The target was the Nif11 domain-containing protein from Synechococcus elongatus.

Target sequence: MSSEQVLRFLEDAAISKELRDKFAAVSDVSDFLLVAQRSGYTFTSEEFIHTITELSHATPVRRPTGVWRWLRTIPNPMELERQRRAQESAAE

Starting binder sequence: QSEKERLEEYLAELSYLFEQFGMSDTFIYELRKKARESKEALLEFVKQSKKRYLKAVKKAKSRKVRLAYAFAYQMLDELEDELEEMIANQ

Structure prediction before any mutation:
């Protein structure tokens, strides 16, 4: 259900520059989730992270192109999670 | 990095995407053929292909197929922008 919302978001962001442009002023993860909700996509940080992680296992992406490149230019839950994991590895 | 190397990297990423989604590589062969002809021939083919993939996204019956077509569309849109810039700078 929530995974469906994340997948729908990714599909629409891939084909709509208008949708992507709504995120131009996003400055943190809370802003990202709020803009997504106001755009018609209801999901949490955990749902976003889970869905993208599952998608990566099913259809691996070798390097950021397309929607993945775009996502790395804005604050979002997956990017914050990557930072957290990198800090955890460095502390070990 | 040369224009030729940048184009090949992009075509390789499209090929990888198609392989991962189980899509035919006929389209990739046509892209490479157009790339060998000229940047202008490739650009025109990309513009036509974008229209086809956008229509396919709207008609797709399964989530997996729709994702594949949508991702292909955005990669072609990015390639279009790269080609237009390359042509404008020659």
């Amino acid at each position: 259900m929530s995974s469906e919302q994340v997948l729908r978001f990714l599909e629409d962001a891939a084909i709509s520059k208008e949708l992507r442009d709504k995120f131009a002023a996003v400055s943190d993860v809370s802003d990202f989730l709020l803009v997504a909700q106001r755009s018609g996509y209801t999901f949490t940080s955990e749902e976003f992270i889970h869905t993208i992680t599952e998608l990566s296992h099913a259809t691996p992406v070798r390097r950021p192109t397309g929607v993945w490149r775009w996502l790395r230019t804005i604050p979002n839950p997956m990017e914050l999670e990557r930072q957290r994991r990198a800090q955890e590895s460095a502390a070990e | 990095q040369s224009e030729k190397e940048r184009l090949e990297e992009y075509l390789a990423e499209l090929s990888y995407l198609f392989e991962q989604f189980g899509m035919s590589d006929t389209f990739i062969y046509e892209l490479r053929k157009k790339a060998r002809e000229s940047k202008e021939a490739l650009l025109e083919f990309v513009k036509q292909s974008k229209k086809r993939y956008l229509k396919a996204v709207k008609k797709a019956k399964s989530r997996k197929v729709r994702l594949a077509y949508a991702f292909a569309y955005q990669m072609l849109d990015e390639l279009e922008d790269e080609l237009e810039e390359m042509i404008a700078n020659q």

All structures and binding effects described here were computed, and remain estimates until tested by experiment.

## Design 1: position 13

Binder Glu13, which formed a salt bridge from helix 1 to target Arg62, was changed to Ala. The design ranked better than the starting binder and became the parent for further replacements. Ala13 rested against Thr65 in a target loop. A small side chain may have let this loop settle more comfortably, outweighing the lost charge pair.

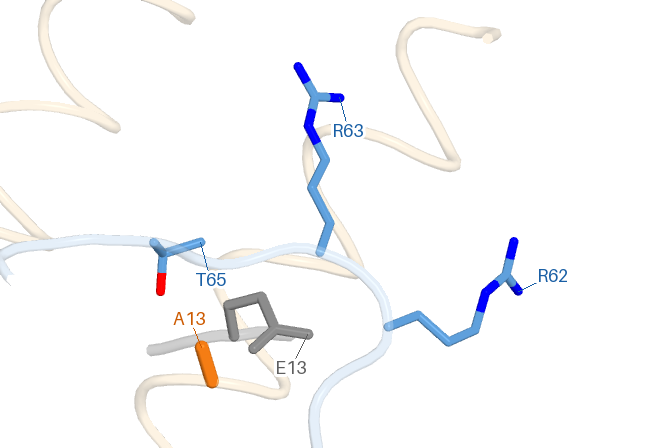
Binder Glu13 to Ala, with the old side chain in gray, the new one in orange, and target Arg62, Arg63 and Thr65 in blue. Only one of the repeated predictions is pictured each time, with dashes for its possible hydrogen bonds; the text goes by what most predictions agree on, which may be fewer bonds.

## Design 2: position 78

The replacement Glu78 to Asp shortened a residue in binder helix 4 that touched target Gly66, hydrogen-bonded to its backbone and paired with target Arg69. It was predicted to be deleterious and was dropped. Asp78 kept only the backbone hydrogen bond. Aspartate has the same charge as glutamate but one methylene less, so it probably lacked the reach for the salt bridge.

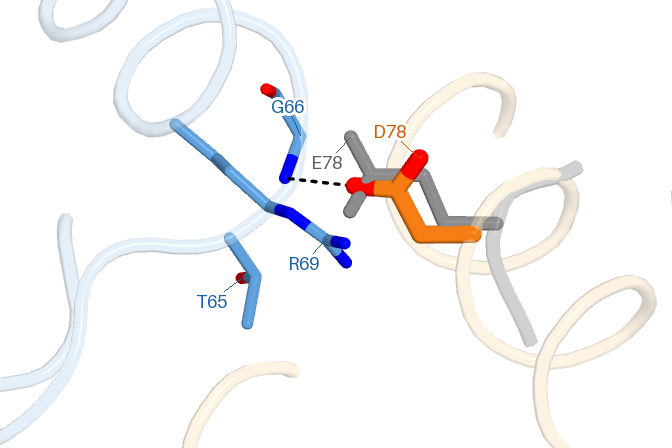
Binder Glu78 to Asp, with target Thr65, Gly66 and Arg69.

## Design 3: positions 10, 67 and 71

This design combined Tyr10 to Leu, Leu67 to Arg and Phe71 to Leu. In binder helix 1, Tyr10 had touched target Thr65 and hydrogen-bonded to target Arg69. In helix 4, Leu67 had lain against target Glu11, and Phe71 against target Leu10 and Val67.

The combination ranked far worse, and the parent was retained. No reliable bound arrangement emerged. Losing aromatic surface and placing a charge at a packing position were both plausible causes, but their effects could not be separated.

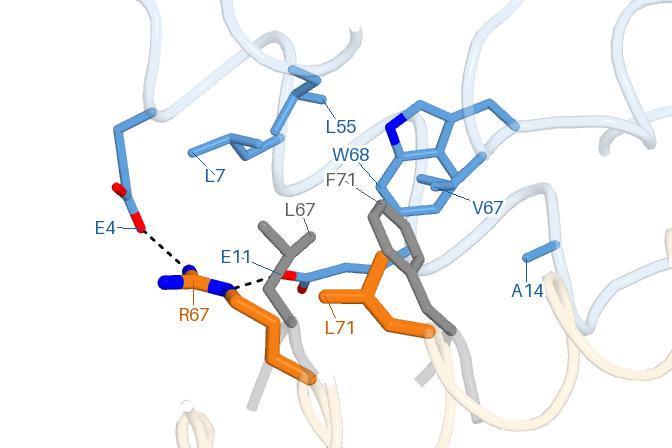
Binder Leu67 to Arg and Phe71 to Leu, with target residues including Glu11, Leu55, Val67 and Trp68.

## Design 4: positions 16, 20 and 78

Tyr16 to Ile and Gln20 to Met, both in binder helix 1, were joined by Glu78 to Asp. Tyr16 had contacted target Ala58 and Pro60, Gln20 target Ala58, and Glu78 target Gly66 and Arg69.

The result was expected to be a much weaker binder and was discarded. Ile16 met target Val61, Met20 stayed on target Ala58, and Asp78 again lacked the salt bridge. Binder Arg63 also stopped packing against target Glu11, which suggested a disturbance beyond the replaced sites.

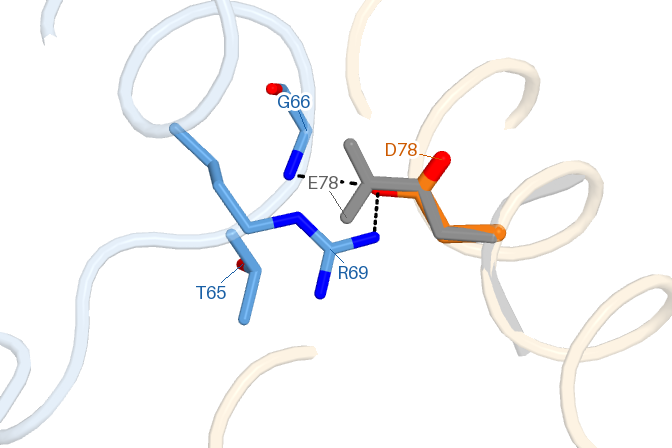
Binder Glu78 to Asp, one of this design's replacements, with target Thr65, Gly66 and Arg69.

## Design 5: positions 16, 75 and 78

The binder next received Tyr16 to Glu, Met75 to Asp and Glu78 to Asp. Tyr16 had rested on target Ala58 and Pro60, Met75 in helix 4 had only grazed target Thr65 and Gly66, and Glu78 had engaged target Gly66 and Arg69.

Together the replacements were predicted to be advantageous, and this design became the parent. Asp75 hydrogen-bonded to target Thr65 and the Gly66 backbone, while Asp78 kept its own bond to that backbone. Glu16 scarcely reached target Arg63, and binder Gln20 gained a hydrogen bond to the backbone of target Leu55. A short carboxylate at position 75 plausibly suited the loop's hydrogen-bond donors, although no replacement could be credited alone. A replacement that was unfavorable by itself, Glu78 to Asp, was thus carried forward with the others.

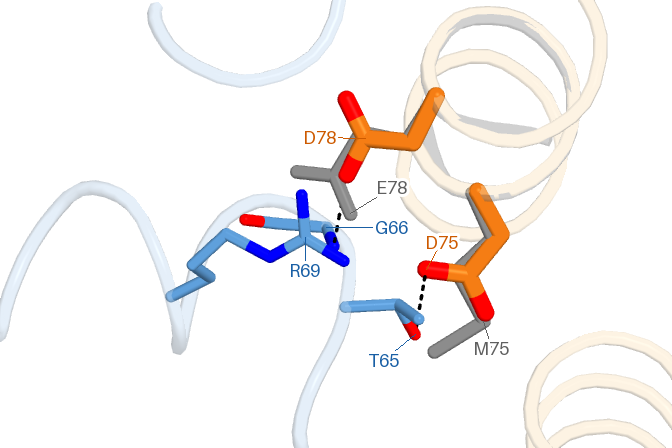
Binder Met75 to Asp and Glu78 to Asp, with target Thr65, Gly66 and Arg69.

## Design 6: position 67

Binder Leu67, now in contact with target Glu11 and Leu55, was changed to Glu. The design ranked far worse and was set aside. Glu67 still touched target Glu11 but no longer Leu55, so repulsion between like charges probably compounded a loss of nonpolar contact. Binder Arg66 gained a salt bridge to target Asp12, but binder Gln20 lost its backbone hydrogen bond and binder Arg63 its packing against target Glu11.

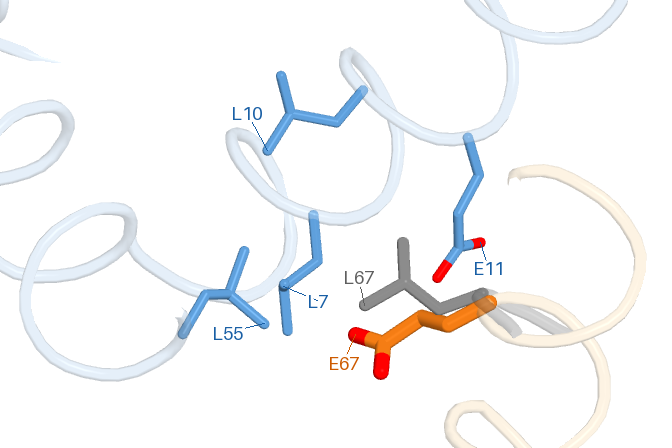
Binder Leu67 to Glu, with target Leu7, Leu10, Glu11 and Leu55.

## Design 7: positions 20, 70 and 74

The binder replacements were Gln20 to Leu, Ala70 to Asn and Gln74 to His. Gln20 had hydrogen-bonded to target Arg63 and the Leu55 backbone. In helix 4, Ala70 had sat against target Glu11, while Gln74 had touched target Ala14, Gly66 and Val67 and bonded to the Val67 backbone.

A much weaker binder was expected, so the parent stood. Leu20 made no lasting contact. Asn70 touched target Glu11 and Ile15 and bonded to the Glu11 backbone, and His74 exchanged target Ala14 for Arg20. The lost hydrogen bonds at position 20 or crowding at position 70 may have outweighed the new contacts.

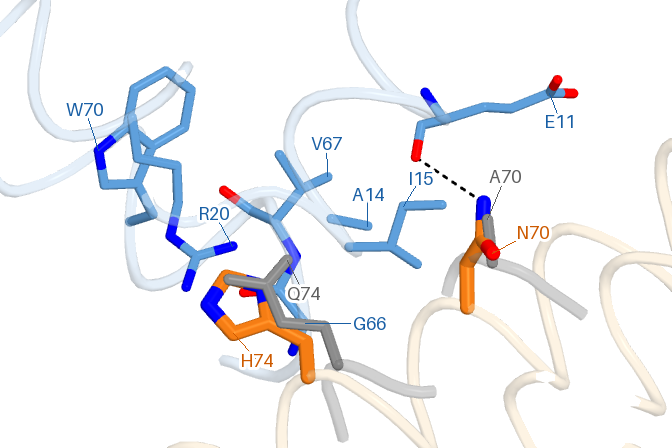
Binder Ala70 to Asn and Gln74 to His, with target residues including Glu11, Ile15, Arg20 and Val67.

## Design 8: position 70

Ala70 to Arg put a long, positive side chain where the binder's methyl group had met target Glu11. The replacement was predicted to be highly damaging and was not kept. The binder could not be placed on the target with any certainty. Although the charges were complementary, the site probably had too little room for arginine.

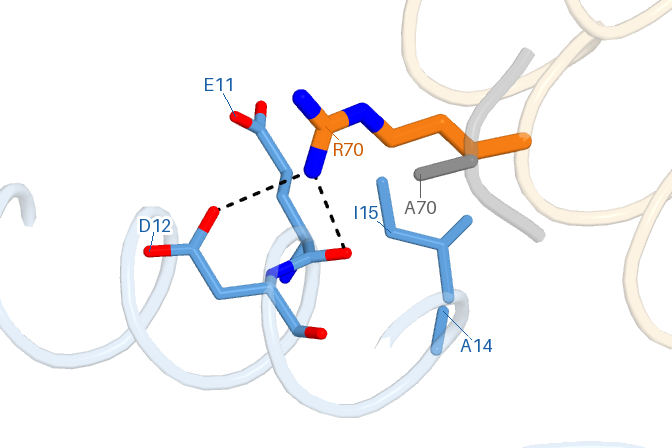
Binder Ala70 to Arg, with target Glu11, Asp12, Ala14 and Ile15.

## Design 9: position 75

Binder Asp75, the hydrogen-bond partner of target Thr65 and the Gly66 backbone, was changed to Phe. This design ranked far worse than the parent and was dropped. Phe75 leaned on target Thr65 without the hydrogen bonds, and binder Gln20 gained a contact with target Thr59. As a single replacement, it supported the inference that this part of the loop favored a polar partner over hydrophobic bulk.

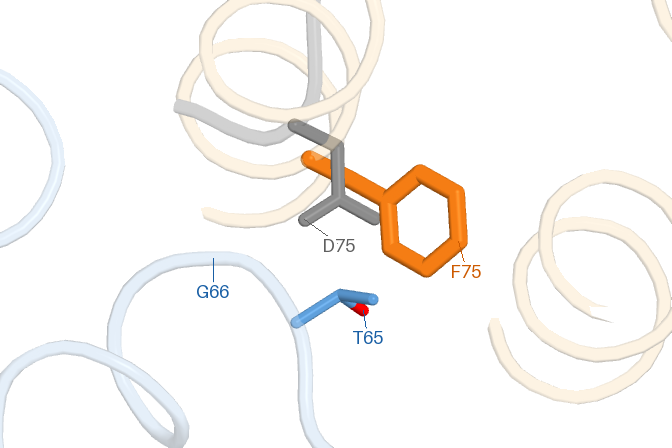
Binder Asp75 to Phe, with target Thr65 and Gly66.

## Design 10: positions 17, 71 and 74

Leu17 to Trp, Phe71 to Tyr and Gln74 to Asp were made together. Leu17 in binder helix 1 had touched target Arg63; Phe71 had contacted target Leu10, Val67 and Trp68; and Gln74 had met target Ala14, Gly66 and Val67.

The set was predicted to be strongly deleterious and was discarded. Without a dependable model of the complex, contacts could not explain the result. Adding a hydroxyl and a carboxylate near nonpolar target residues was one possible cost.

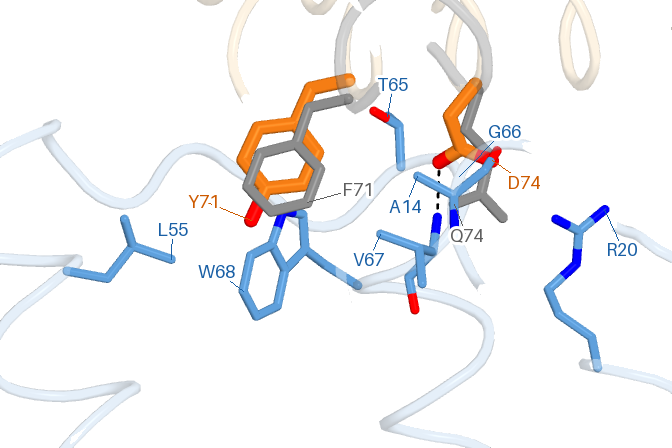
Binder Phe71 to Tyr and Gln74 to Asp, with target residues including Ala14, Gly66, Val67 and Trp68.

## Design 11: position 66

Arg66 in binder helix 4, which lay along target Glu11 and formed a salt bridge with it, was changed to Trp. The variant was expected to be a far weaker binder, leaving the parent in place. No well-defined complex was obtained. A neutral, rigid indole could not reproduce the charge pair, and its shape may also have fitted poorly.

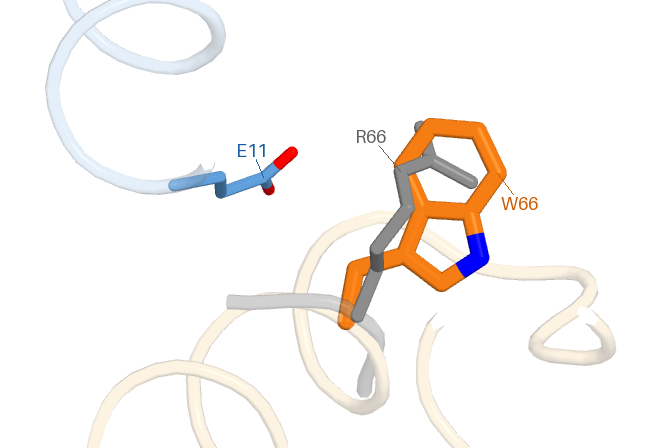
Binder Arg66 to Trp, with target Glu11.

## Design 12: positions 16, 71 and 73

This binder carried Glu16 to Trp, Phe71 to Tyr and Tyr73 to Met. Glu16 had only brushed target Arg63, Phe71 had nestled against target Leu10, Val67 and Trp68, and Tyr73 in helix 4 had covered target Ile15.

It ranked far worse and was not carried forward. Its position on the target was again unresolved. Sharing Phe71 to Tyr with design 10 cast suspicion on the added hydroxyl, but that replacement was never tested alone.

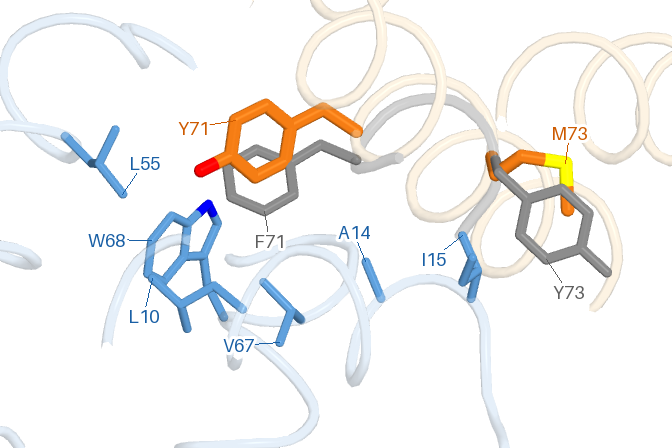
Binder Phe71 to Tyr and Tyr73 to Met, with target residues including Leu10, Ile15, Val67 and Trp68.

## Design 13: position 17

Leu17 to Ile moved the branch point of a binder side chain that touched target Arg63. The replacement was predicted to be roughly neutral, and the parent kept its leucine. Ile17 had no persistent target contact, while binder Gln74 gained one with target Arg20. Either the leucine contact contributed little or the new contact offset its loss.

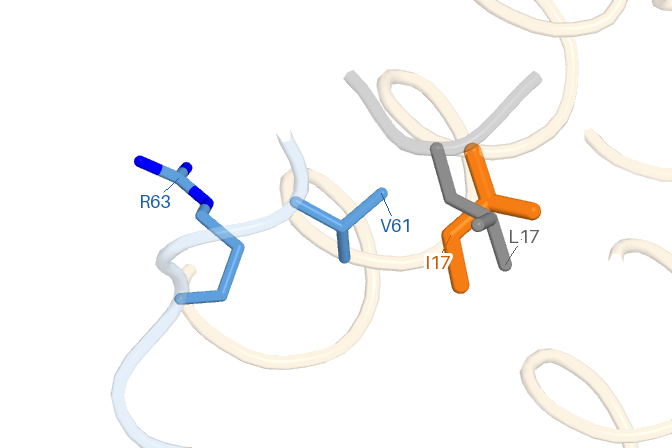
Binder Leu17 to Ile, with target Val61 and Arg63.

## Design 14: position 74

Binder Gln74, which touched target Ala14, Gly66 and Val67 and hydrogen-bonded to the Val67 backbone, was changed to Glu. The design ranked worse and was dropped. Glu74 preserved those contacts and added a salt bridge to target Arg20. Elsewhere, binder Gln20 reached target Ala58, while binder Arg63 lost its packing against target Glu11. Stripping water from a carboxylate in partly nonpolar surroundings may have cost more than the salt bridge returned.

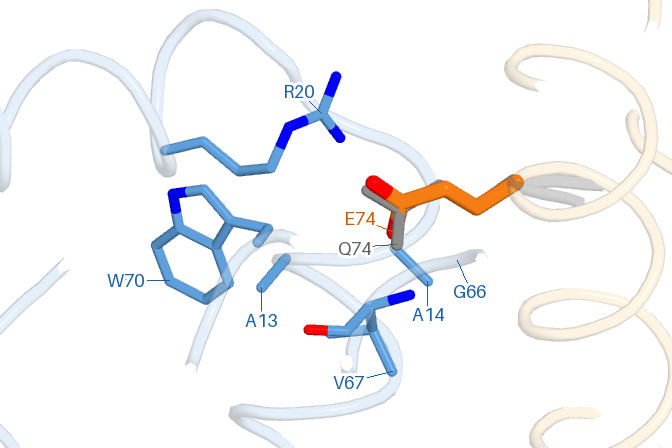
Binder Gln74 to Glu, with target residues including Ala14, Arg20, Gly66 and Val67.

## Design 15: position 73

Tyr73 to Lys removed the binder ring that lay over target Ile15. Predicted to be severely damaging, the replacement was not retained. Lys73 hardly reached that isoleucine, although binder Phe71 gained a contact with target Ala14. A flexible, charged chain was probably a poor substitute for a broad ring over a hydrophobic side chain.

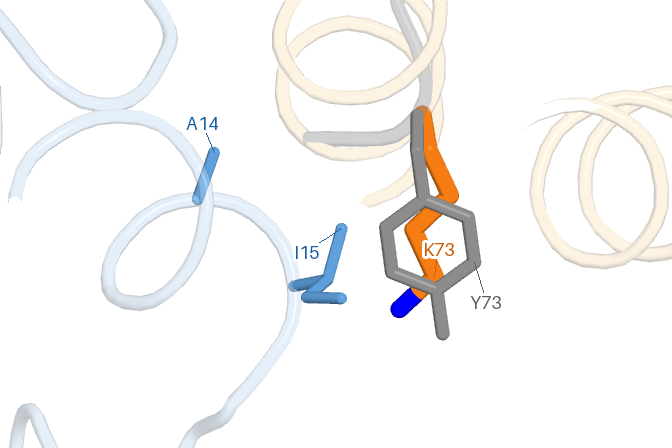
Binder Tyr73 to Lys, with target Ala14 and Ile15.

## Design 16: position 67

Binder Leu67, the neighbor of target Glu11 and Leu55, was enlarged to Phe. This design was expected to be a much weaker binder, and the parent remained. Phe67 kept both neighbors and also reached target Leu7 and Leu10. Binder Phe71 picked up target Ala14, but binder Tyr10 lost its hydrogen bond to target Arg69. The contacts did not readily explain so large a decline; the ring may have wedged the helix out of its preferred position.

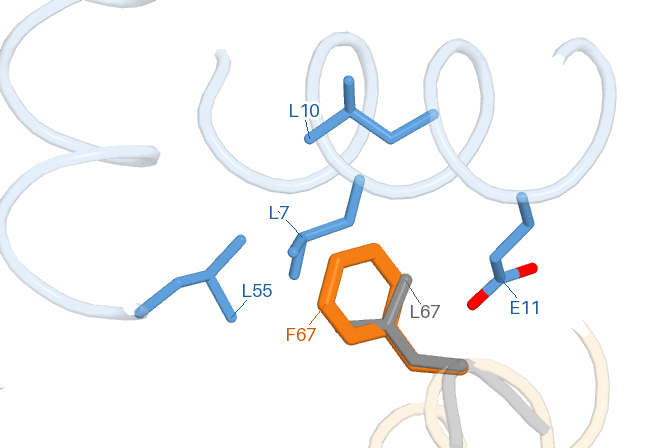
Binder Leu67 to Phe, with target Leu7, Leu10, Glu11 and Leu55.

## Design 17: position 67

Leu67 to Trp placed a larger ring at the same binder site, beside target Glu11 and Leu55. The design ranked far worse than the parent and was discarded. No credible binding geometry was found. Taken with the Glu and Phe variants, this suggested a site suited to a nonpolar side chain of moderate size.

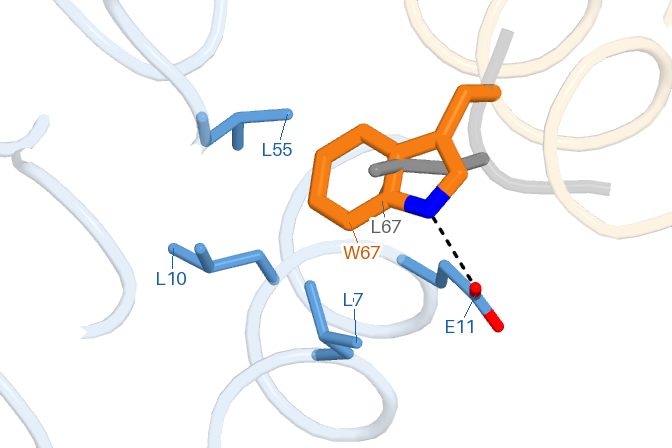
Binder Leu67 to Trp, with target Leu7, Leu10, Glu11 and Leu55.

## Design 18: position 71

Binder Phe71, set against target Leu10, Val67 and Trp68, was changed to His. The replacement was predicted to be strongly deleterious and was not adopted. His71 touched and hydrogen-bonded to target Trp68 but left Leu10 and Val67. Other contacts shifted too: binder Glu16 paired with target Arg63, for example, while binder Tyr10 lost target Thr65 and Arg69. The smaller, more polar ring probably failed to fill the hydrophobic patch.

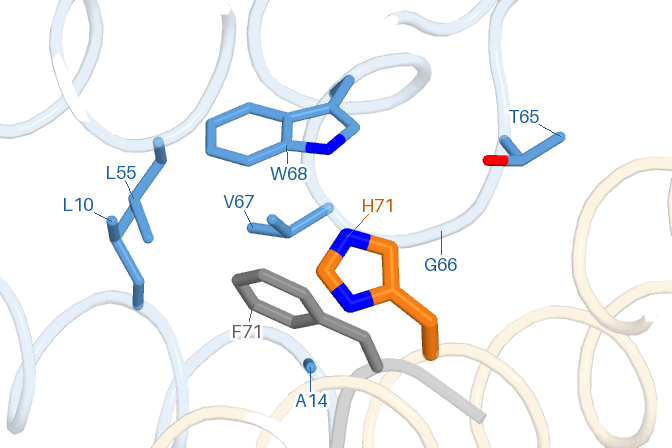
Binder Phe71 to His, with target residues including Leu10, Leu55, Val67 and Trp68.

## Design 19: position 74

Gln74 to Phe replaced the binder amide that contacted target Ala14, Gly66 and Val67 and bonded to the Val67 backbone. The replacement was predicted to be beneficial and was kept. Phe74 gave up the hydrogen bond but retained those neighbors and extended to target Arg20 and Trp70. In view of the Glu variant, this site appeared to reward broad nonpolar packing more than an added charge pair.

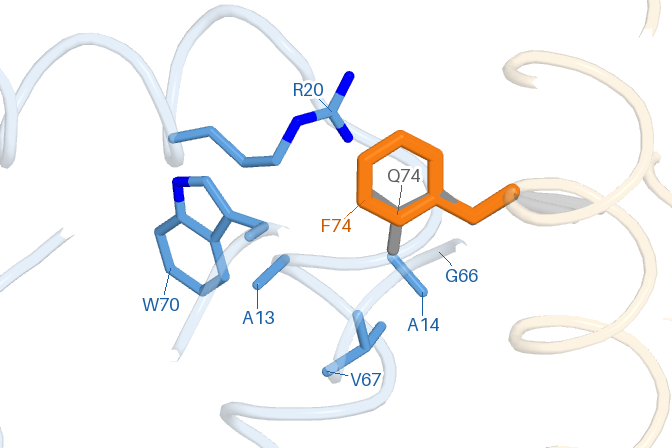
Binder Gln74 to Phe, with target residues including Ala14, Arg20, Gly66, Val67 and Trp70.

## The final design and the target's preferences

Design 19 was the best overall. It ranked far better than the starting binder, and its interface was predicted with confidence. It carried Glu13 to Ala, Tyr16 to Glu, Gln74 to Phe, Met75 to Asp and Glu78 to Asp.

Final binder sequence: QSEKERLEEYLAALSELFEQFGMSDTFIYELRKKARESKEALLEFVKQSKKRYLKAVKKAKSRKVRLAYAFAYFDLDDLEDELEEMIANQ

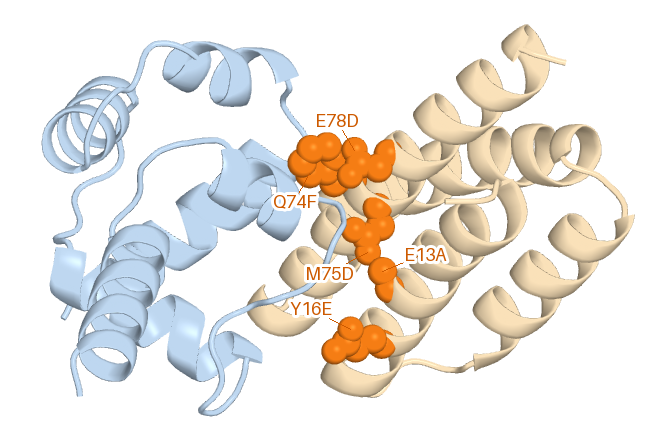
The final complex, with the target in pale blue, the binder in pale orange and the side chains that differ from the start as orange spheres.

The predictions favored an interface carried mainly by binder helix 4. Its hydrophobic center was Phe71, against target Leu10, Val67 and Trp68, and Phe74, against target Ala14, Val67 and Trp70. Binder Tyr73 covered target Ile15, alongside binder Leu54 and Val57 from helix 3, which were never varied. Around target Glu11, the preferred arrangement combined positive charge from binder Arg63 and Arg66 with a medium-sized aliphatic residue at position 67 and a small one at position 70.

Toward the target loop at Thr65 and Gly66, the predictions favored a small residue at binder position 13 and a short hydrogen-bond acceptor, Asp, at position 75. Binder Tyr10, Gln20 and Asp78 supplied further contacts in and near this loop, though Glu ranked better than Asp at position 78 when compared alone.

The predictions argued against extra bulk at binder positions 67 and 70, negative charge at 67 and 74, and giving up Arg66, Phe71, Tyr73 or Asp75. A new salt bridge, hydrogen bond or packing contact was not enough by itself: the favored side chains matched their surroundings in both size and polarity.